The target is a DUF5655 domain-containing protein from Acidobacteriota.

Target sequence: MKRARPKLHKISEEMKAWSVALADEVASWPQVKFRPMFGFLGAYRANKIFAALPRTRTMDPPNSVAFKLPMENKRLRAKAQSDKRIHFADMARASWLTFVMHSDADVNPALEWLGRAYEAAASQKKK

Starting nanobody (VHH), numbered sequentially along the chain: QVQLQESGGGLVQAGGSLRLSCAASGNPVSSIGIGWYRQAPGKEREFVAAIYRKGTTLYADSVKGRFTISRDNAKNTVYLQMNSLKPEDTAVYYCASVRGRYWGQGTQVTVSS

Predicted starting complex, target first:
Amino acid sequence: MKRARPKLHKISEEMKAWSVALADEVASWPQVKFRPMFGFLGAYRANKIFAALPRTRTMDPPNSVAFKLPMENKRLRAKAQSDKRIHFADMARASWLTFVMHSDADVNPALEWLGRAYEAAASQKKK
Amino acid sequence: QVQLQESGGGLVQAGGSLRLSCAASGNPVSSIGIGWYRQAPGKEREFVAAIYRKGTTLYADSVKGRFTISRDNAKNTVYLQMNSLKPEDTAVYYCASVRGRYWGQGTQVTVSS
């Protein structure tokens, strides 16, 4: 399968505000560090990345955040498939998923998924 | 471990006001985000309002301008002031941490016409 490189569009002010709110909450979780990426903020628990939050560029779809669920956790992945806000794009066989935000009411459900990704990153071993 | 307890529910006439309280124990209320949710009979639980660690507040569109969430760190309590109540605001109201890890037991609010 041939993969086109996605275009990175400028973040909307609305998505920027959501990303800031999410990052502020996530920053309080034990062992979390942020590392900048091009256009995004990577969230790490110890040395394991578990989320990417838009900072200056959008994801595809727009107004989305990305989070990591292990492929082996079938229960959590099945739960993700039943959530209409979660997108399984070309990464359906990969550990990365996206959560699409439509309104302020989506901030807490997004935090719940980021929390699940954070807990899944509890390994003391590097990838 | 955080424990949350709602209070302040009751029966009120349409157009009236009510203040709900969410008392927290185990952690300072300022160290976690706290939200309010509601569930009417036969409906899914829905978001009402949240106050985050740094003081940002968010509201569902259906309650903007009528409800106000606030926090009193000295009393370790989050409040939901509900004004201009309508019969469709009738529900069990829950407070919860914004990650969804800790939930209160709920308090009934009934708005009569």

All structures and binding outcomes here are computed predictions, not laboratory measurements.

## Variant 1: Tyr52 to Lys

The binder's Tyr52, in CDR2, rests against the target's Glu25 and Val107 and hydrogen-bonds to its Asn108. As a result of substituting Lys, predicted affinity decreases sharply. The model cannot place the binder reliably. A flexible, charged chain probably cannot replace the ring's broad surface, even with an acidic residue nearby.

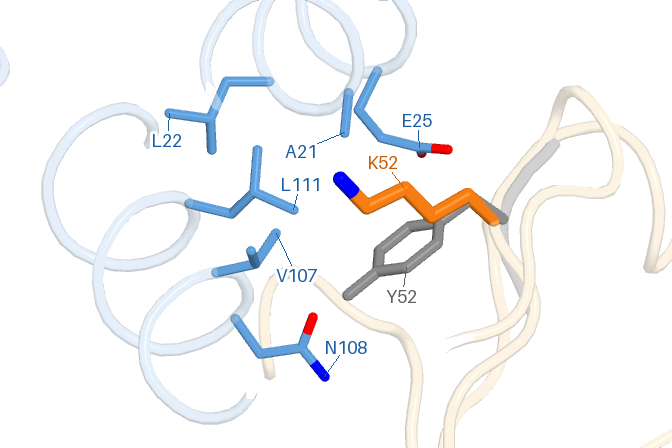
Tyr52 to Lys, overlaid on the earlier pose near target Glu25, Val107 and Asn108, with the old side chain gray, the new one orange and target residues blue. These views use one predicted model apiece and draw its polar contacts as dashes; the text counts only contacts that most of the models share.

## Variant 2: Val98 to Gly

Val98, in the binder's CDR3, sits against the target's Glu25, Asn108 and Leu111. Predicted binding after the change to Gly deteriorates greatly. No dependable pose emerges. Removing the side chain likely leaves a gap and loosens the loop.

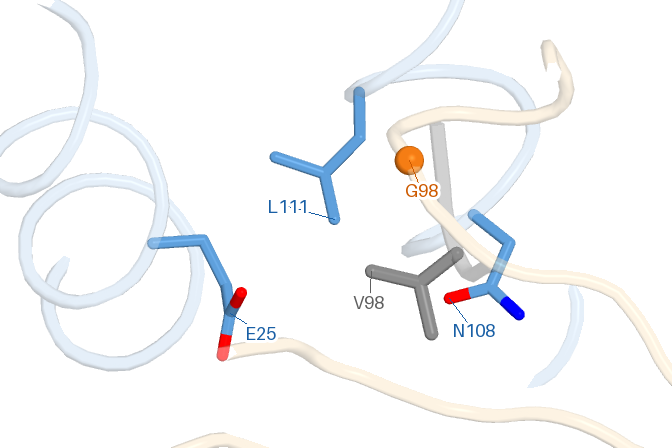
Val98 to Gly, overlaid on the earlier pose near target Glu25, Asn108 and Leu111.

## Variant 3: Gly33 to Ile

Gly33, in CDR1, only grazes the target's Glu25. Per the model, binding with Ile, relative to the running best, moves far downward. Ile33 does press on Glu25, but the binder's Tyr52 loses the target's Glu25 and Val107, and both it and Arg53 shift toward target Asp24. The added bulk seems to displace CDR2, so a new contact comes at the expense of existing ones.

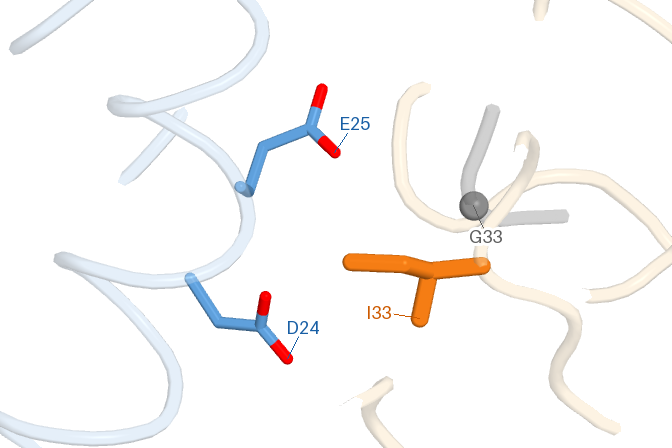
Gly33 to Ile, with target Asp24 and Glu25.

## Variant 4: Leu58 to Lys and Gly100 to Tyr

Leu58, in CDR2, lies against the target's Asp104 and Val107, while Gly100, in CDR3, brushes its Glu112. With both substitutions, affinity will probably decrease steeply. Lys58 forms a salt bridge with Asp104 but leaves Val107, Tyr100 hardly reaches target Glu119, and the binder's Arg101 pairs with Glu112. The new salt bridges do not rescue the variant, and neither substitution can be blamed alone.

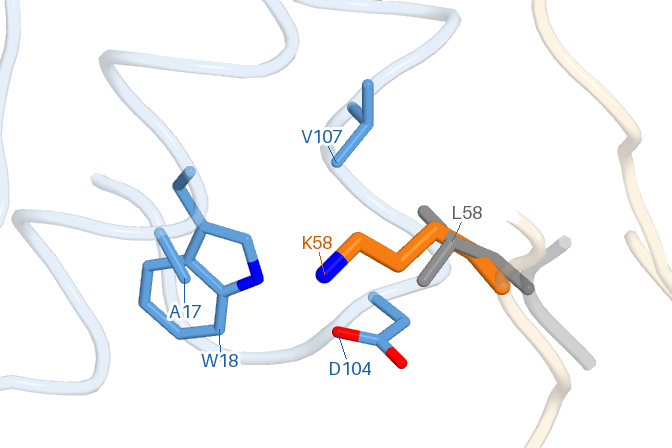
Leu58 to Lys, with target Asp104 and Val107.

## Variant 5: Lys54 to Arg

Lys54, in CDR2, leans on the target's Asp24 and forms a salt bridge with it. The computed verdict on Arg is a loss. Arg54 makes the same contacts, so they do not explain the result. The running best is still the starting design.

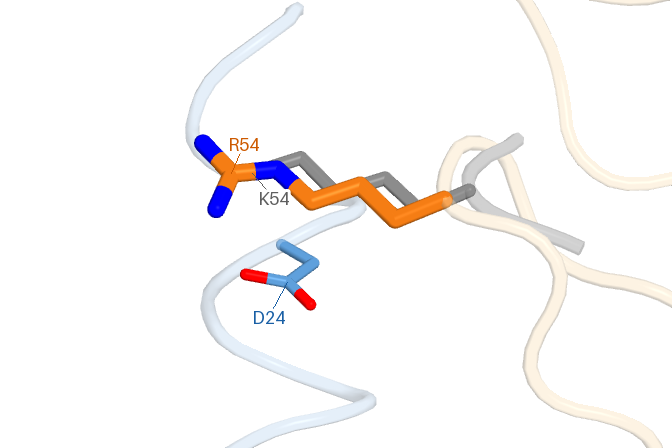
Lys54 to Arg, with target Asp24.

## Variant 6: Arg53 to Gly and Val98 to Phe

Arg53, in CDR2, hydrogen-bonds to the target's Asp24 and Glu25 and lies along its Glu25 and Ser28. Val98 meets the target's Glu25, Asn108 and Leu111. Carrying Gly53 and Phe98, the binder is predicted to attach much less firmly. Its placement becomes uncertain. Gly may slacken CDR2 and Phe may crowd the interface, but their effects cannot be separated.

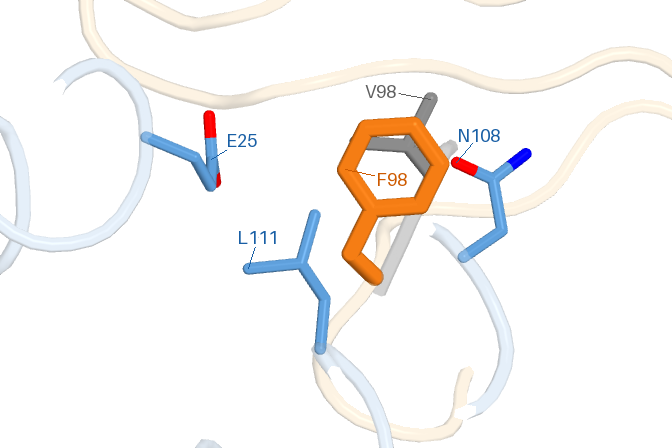
Val98 to Phe, with target Glu25, Asn108 and Leu111.

## Variant 7: Tyr52 to Glu

This substitution replaces the ring that contacts the target's Glu25, Val107 and Asn108. As a result, predicted affinity drops sharply. The model finds no trustworthy pose. Glu may be repelled by target Glu25, but since Lys also fares badly, loss of the tyrosine is the likelier common cause.

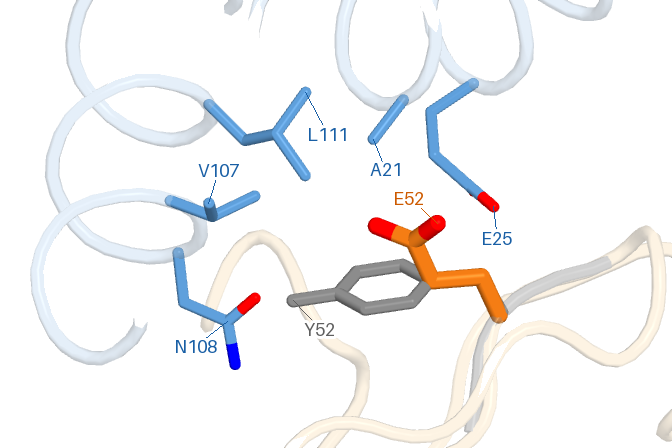
Tyr52 to Glu, overlaid on the earlier pose near target Glu25, Val107 and Asn108.

## Variant 8: Arg53 to Asn

Arg53 runs alongside the target's Asp24, Glu25 and Ser28. Modelled binding after the change to Asn improves. Asn53 hydrogen-bonds through its backbone to Asp24 and Glu25 and still touches Ser28. Its neighbors also engage: the binder's Tyr52 meets Asp24, the Lys54 backbone bonds to Asp24, and Thr56 reaches target Ala21. A shorter side chain may let CDR2 settle closer to this helix. This variant becomes the running best.

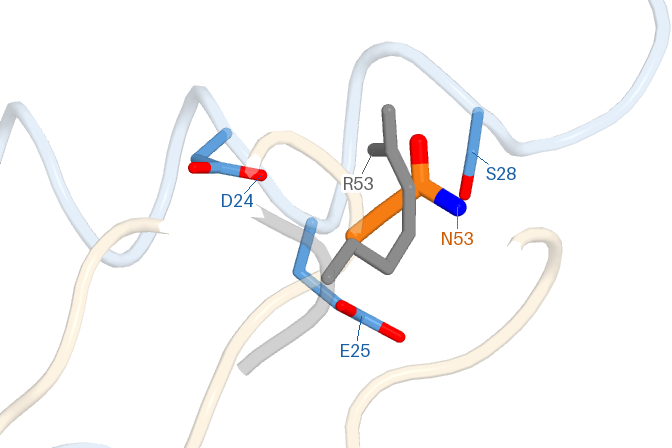
Arg53 to Asn, with target Asp24, Glu25 and Ser28.

## Variant 9: Val98 to Leu

Leu adds one carbon where the binder's Val98 fits against the target's Glu25, Asn108 and Leu111. Per the model, binding moves far downward. The complex has no reliable arrangement. With Gly also disfavored, the site appears to need valine's compact, branched shape, and being hydrophobic is not enough.

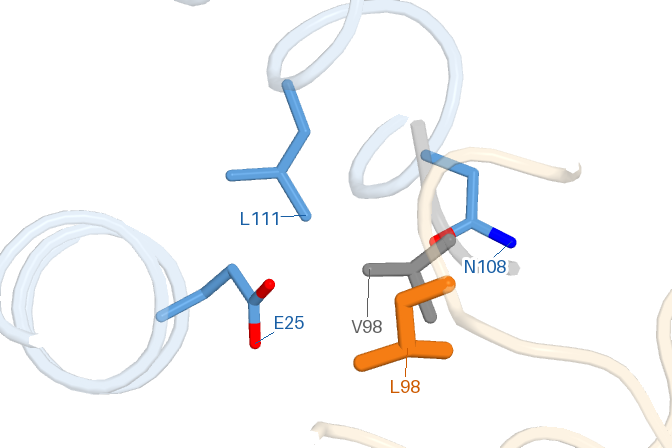
Val98 to Leu, with target Glu25, Asn108 and Leu111.

## Variant 10: Ser31 to Thr and Tyr59 to Lys

Ser31, in CDR1, skims the target's Ser28, and Tyr59, in CDR2, skims its Asp104. With this pair of substitutions, affinity will probably decrease. Both new residues stay marginal. The binder's Asn53 gains hydrogen bonds to Glu25 and Ser28 but loses its backbone bond to target Asp24, which Tyr52 also leaves. One or both substitutions may be shifting CDR2 indirectly.

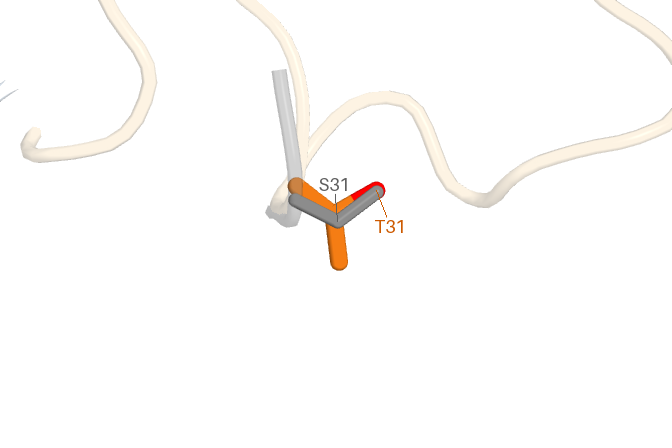
Ser31 to Thr, with no target residue close enough to draw.

## Variant 11: Tyr52 to Phe

In the running best, Tyr52 contacts the target's Ala21, Asp24, Glu25, Val107 and Leu111 and hydrogen-bonds to its Asn108. The computed verdict on Phe, which lacks only the hydroxyl, is a large loss. The ring keeps Ala21, Glu25 and Val107, but the Asn108 bond disappears, as do the backbone bonds from the binder's Asn53. Contacts gained by its Tyr37 and Tyr59 do not compensate. The hydroxyl probably fixes the ring's position, and the loop's with it.

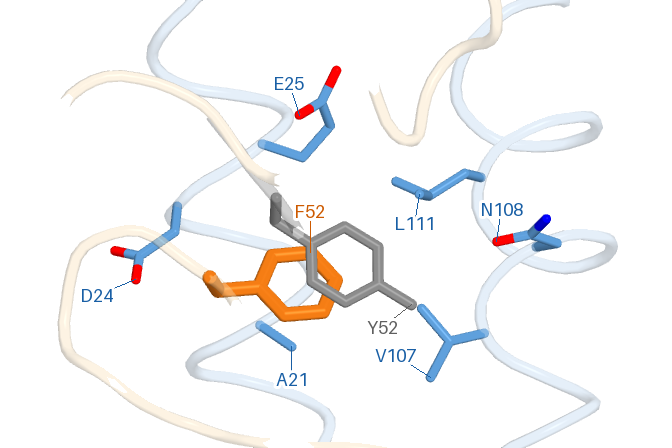
Tyr52 to Phe, with target Ala21, Glu25, Val107 and Asn108.

## Variant 12: Tyr52 to Lys, alongside Asn53

Lys again replaces Tyr52, which now spans from the target's Ala21 and Asp24 to its Asn108 and Leu111. Carrying it, the binder is expected to attach far less firmly. The pose is again unresolved, suggesting that the loop's added contacts cannot stand in for the tyrosine.

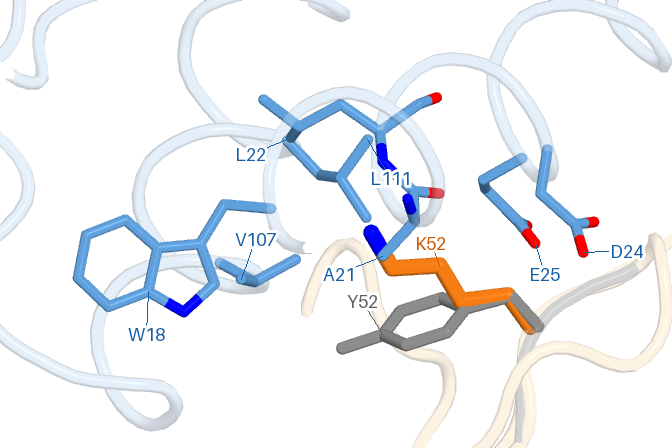
Tyr52 to Lys, overlaid on the earlier pose near target Ala21, Glu25, Val107 and Leu111.

## Variant 13: Ala50 to Tyr

Ala50, in CDR2, makes only faint contact with the target's Asn108. As a result of substituting Tyr, predicted affinity decreases greatly. The model settles on no clear binding mode. There is probably too little room here for a ring.

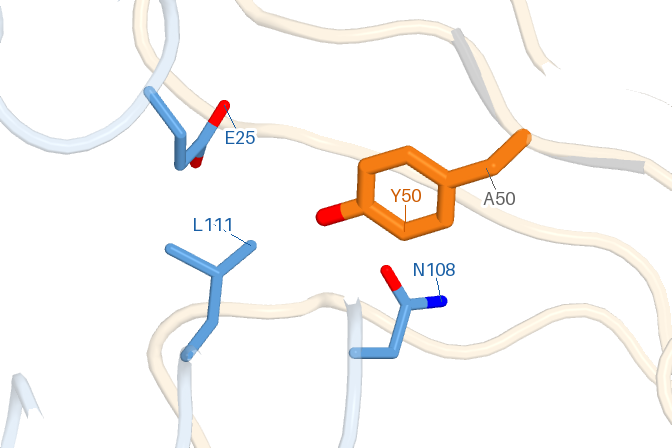
Ala50 to Tyr, overlaid on the earlier pose near target Glu25, Asn108 and Leu111.

## Variant 14: Arg99 to Lys

Arg99, in CDR3, lies against the target's Trp29 and forms a salt bridge with its Glu119. Predicted binding with Lys deteriorates sharply. Lys99 keeps Trp29 but loses the salt bridge. Although the charge is unchanged, arginine's longer reach and flat guanidinium group seem necessary to engage both partners.

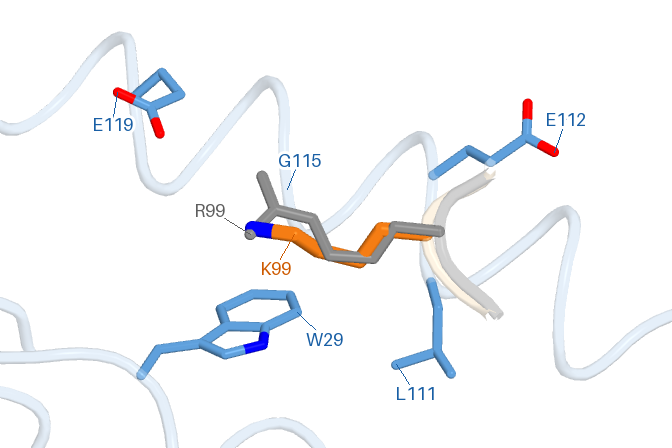
Arg99 to Lys, with target Trp29 and Glu119.

## Variant 15: Ala50 to Ser

Ser adds a hydroxyl to the binder's Ala50, which is just within reach of the target's Asn108. Per the model, binding moves upward. Ser50 hydrogen-bonds to Asn108, as the binder's Tyr37 and Tyr52 do. Unlike Tyr at this position, it likely supplies a polar partner without crowding. The running best now carries Ser50 and Asn53.

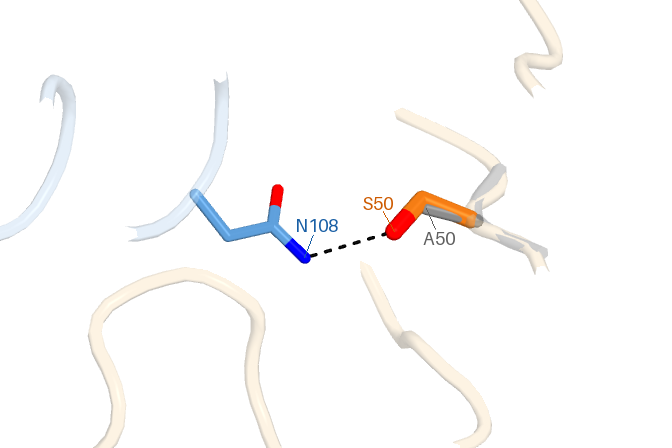
Ala50 to Ser, with target Asn108.

## Variant 16: Asn53 to Leu and Gly55 to Leu

Asn53 contacts the target's Asp24, Glu25 and Ser28, and the backbone of Gly55, also in CDR2, bonds to Asp24. With Leu at both positions, affinity will probably decrease. Leu53 keeps only Glu25, and Leu55 makes no lasting contact. The binder's Tyr52 and Lys54 lose contacts with Asp24, and Thr56 leaves target Ala21. The turn may need glycine's flexibility, a polar residue at 53, or both.

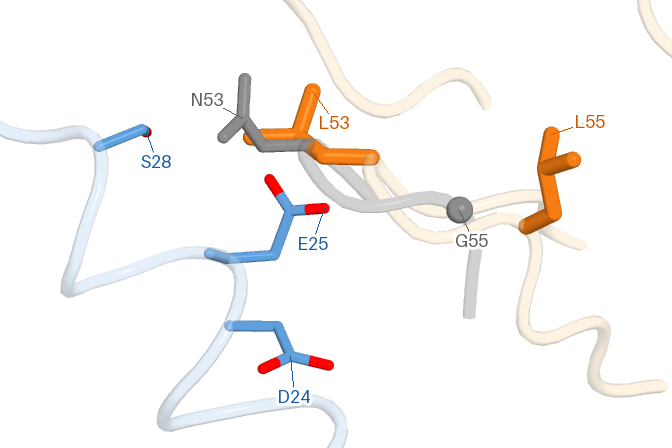
Asn53 to Leu and Gly55 to Leu, with target Asp24, Glu25 and Ser28.

## Variant 17: Lys54 to Thr

Lys54 now rests on the target's Asp24 and bonds to it through its backbone. The computed verdict on Thr is a loss. Thr54 adds a hydrogen bond to Asp24, but the binder's Tyr52 and Asn53 lose target Glu25. The loop seems to trade one acidic partner for the other, to its cost.

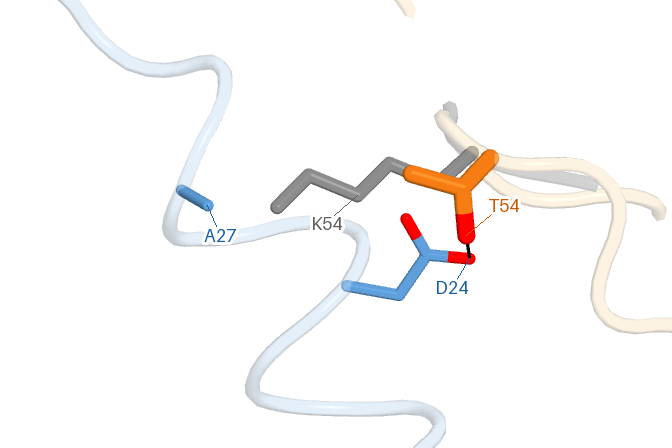
Lys54 to Thr, with target Asp24 and Ala27.

## Variant 18: Asn53 to His and Leu58 to Ser

Asn53 contacts the target's Asp24, Glu25 and Ser28, while Leu58 touches its Ala21, Asp104 and Val107. Carrying His53 and Ser58, the binder is predicted to attach more firmly. His53 preserves the contacts of Asn53. Ser58 keeps only Asp104, to which the backbone of the binder's Tyr59 now hydrogen-bonds. A smaller residue at 58 may let the strand approach, though neither substitution is tested alone. Both join Ser50 in the running best.

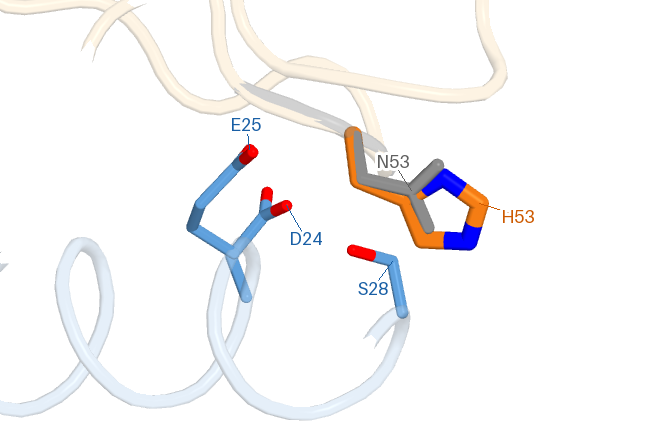
Asn53 to His, with target Asp24, Glu25 and Ser28.

## Variant 19: Tyr52 to Asp and Ser58 to Gly

Tyr52 reaches from the target's Ala21 and Glu25 to its Val107, Asn108 and Leu111, and Ser58 touches its Asp104. As a result of these substitutions, predicted affinity decreases sharply. The model yields no credible pose. Earlier variants suggest that losing Tyr52 would suffice, but the contribution of Gly58 is unknown.

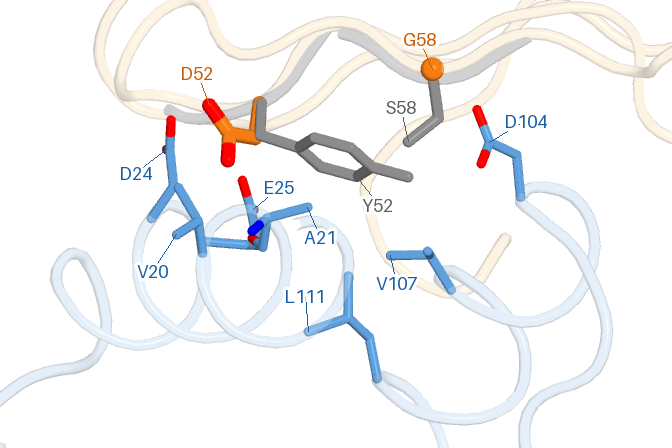
Tyr52 to Asp and Ser58 to Gly, overlaid on the earlier pose near target Glu25, Asp104 and Val107.

## The final design

Variant 18 is the best overall, carrying Ala50 to Ser, Arg53 to His and Leu58 to Ser. It is predicted to bind far better than the starting design, and its interface is modelled with confidence.

Final sequence: QVQLQESGGGLVQAGGSLRLSCAASGNPVSSIGIGWYRQAPGKEREFVASIYHKGTTSYADSVKGRFTISRDNAKNTVYLQMNSLKPEDTAVYYCASVRGRYWGQGTQVTVSS

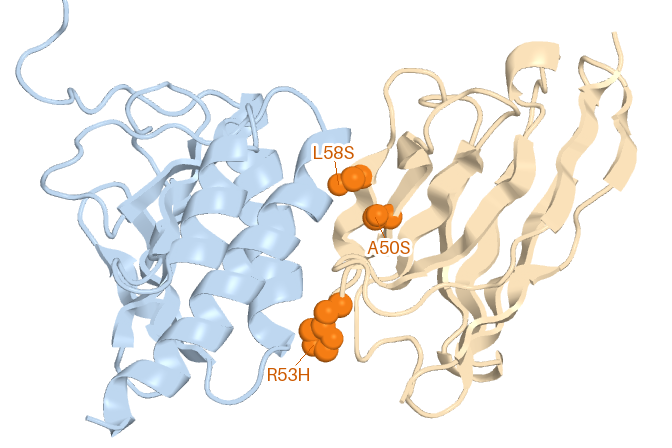
The final complex, with the target pale blue, the binder pale orange and the side chains that differ from the start as orange spheres.

## What this target wants from a binder

The predictions favor a binder that spans two helical stretches of the target, Ala21 to Ser28 and Asp104 to Glu119. Three binder residues appear to carry the interface. Tyr52 needs both its ring and its hydroxyl, Val98 needs a compact branched shape against target Leu111, and Arg99 needs the reach to join target Trp29 and Glu119.

Around these, the predictions favor hydroxyls facing target Asn108, from the binder's Tyr37, Ser50 and Tyr52. They also favor a CDR2 turn whose backbone bonds to target Asp24 and Glu25, with Asn or His at 53, Lys at 54 and the original Gly at 55. Ser58 is supported only in combination with His53. It shares target Asp104 with the binder's Tyr59, Phe47 and Lys64, the last two never varied.

The predictions disfavor bulk at binder positions 33 and 50, and even conservative substitutions at 52, 54, 98 and 99. Although the site is acidic, added positive charge is no shortcut, and a new contact is unlikely to help if it pulls CDR2 away from those it already makes.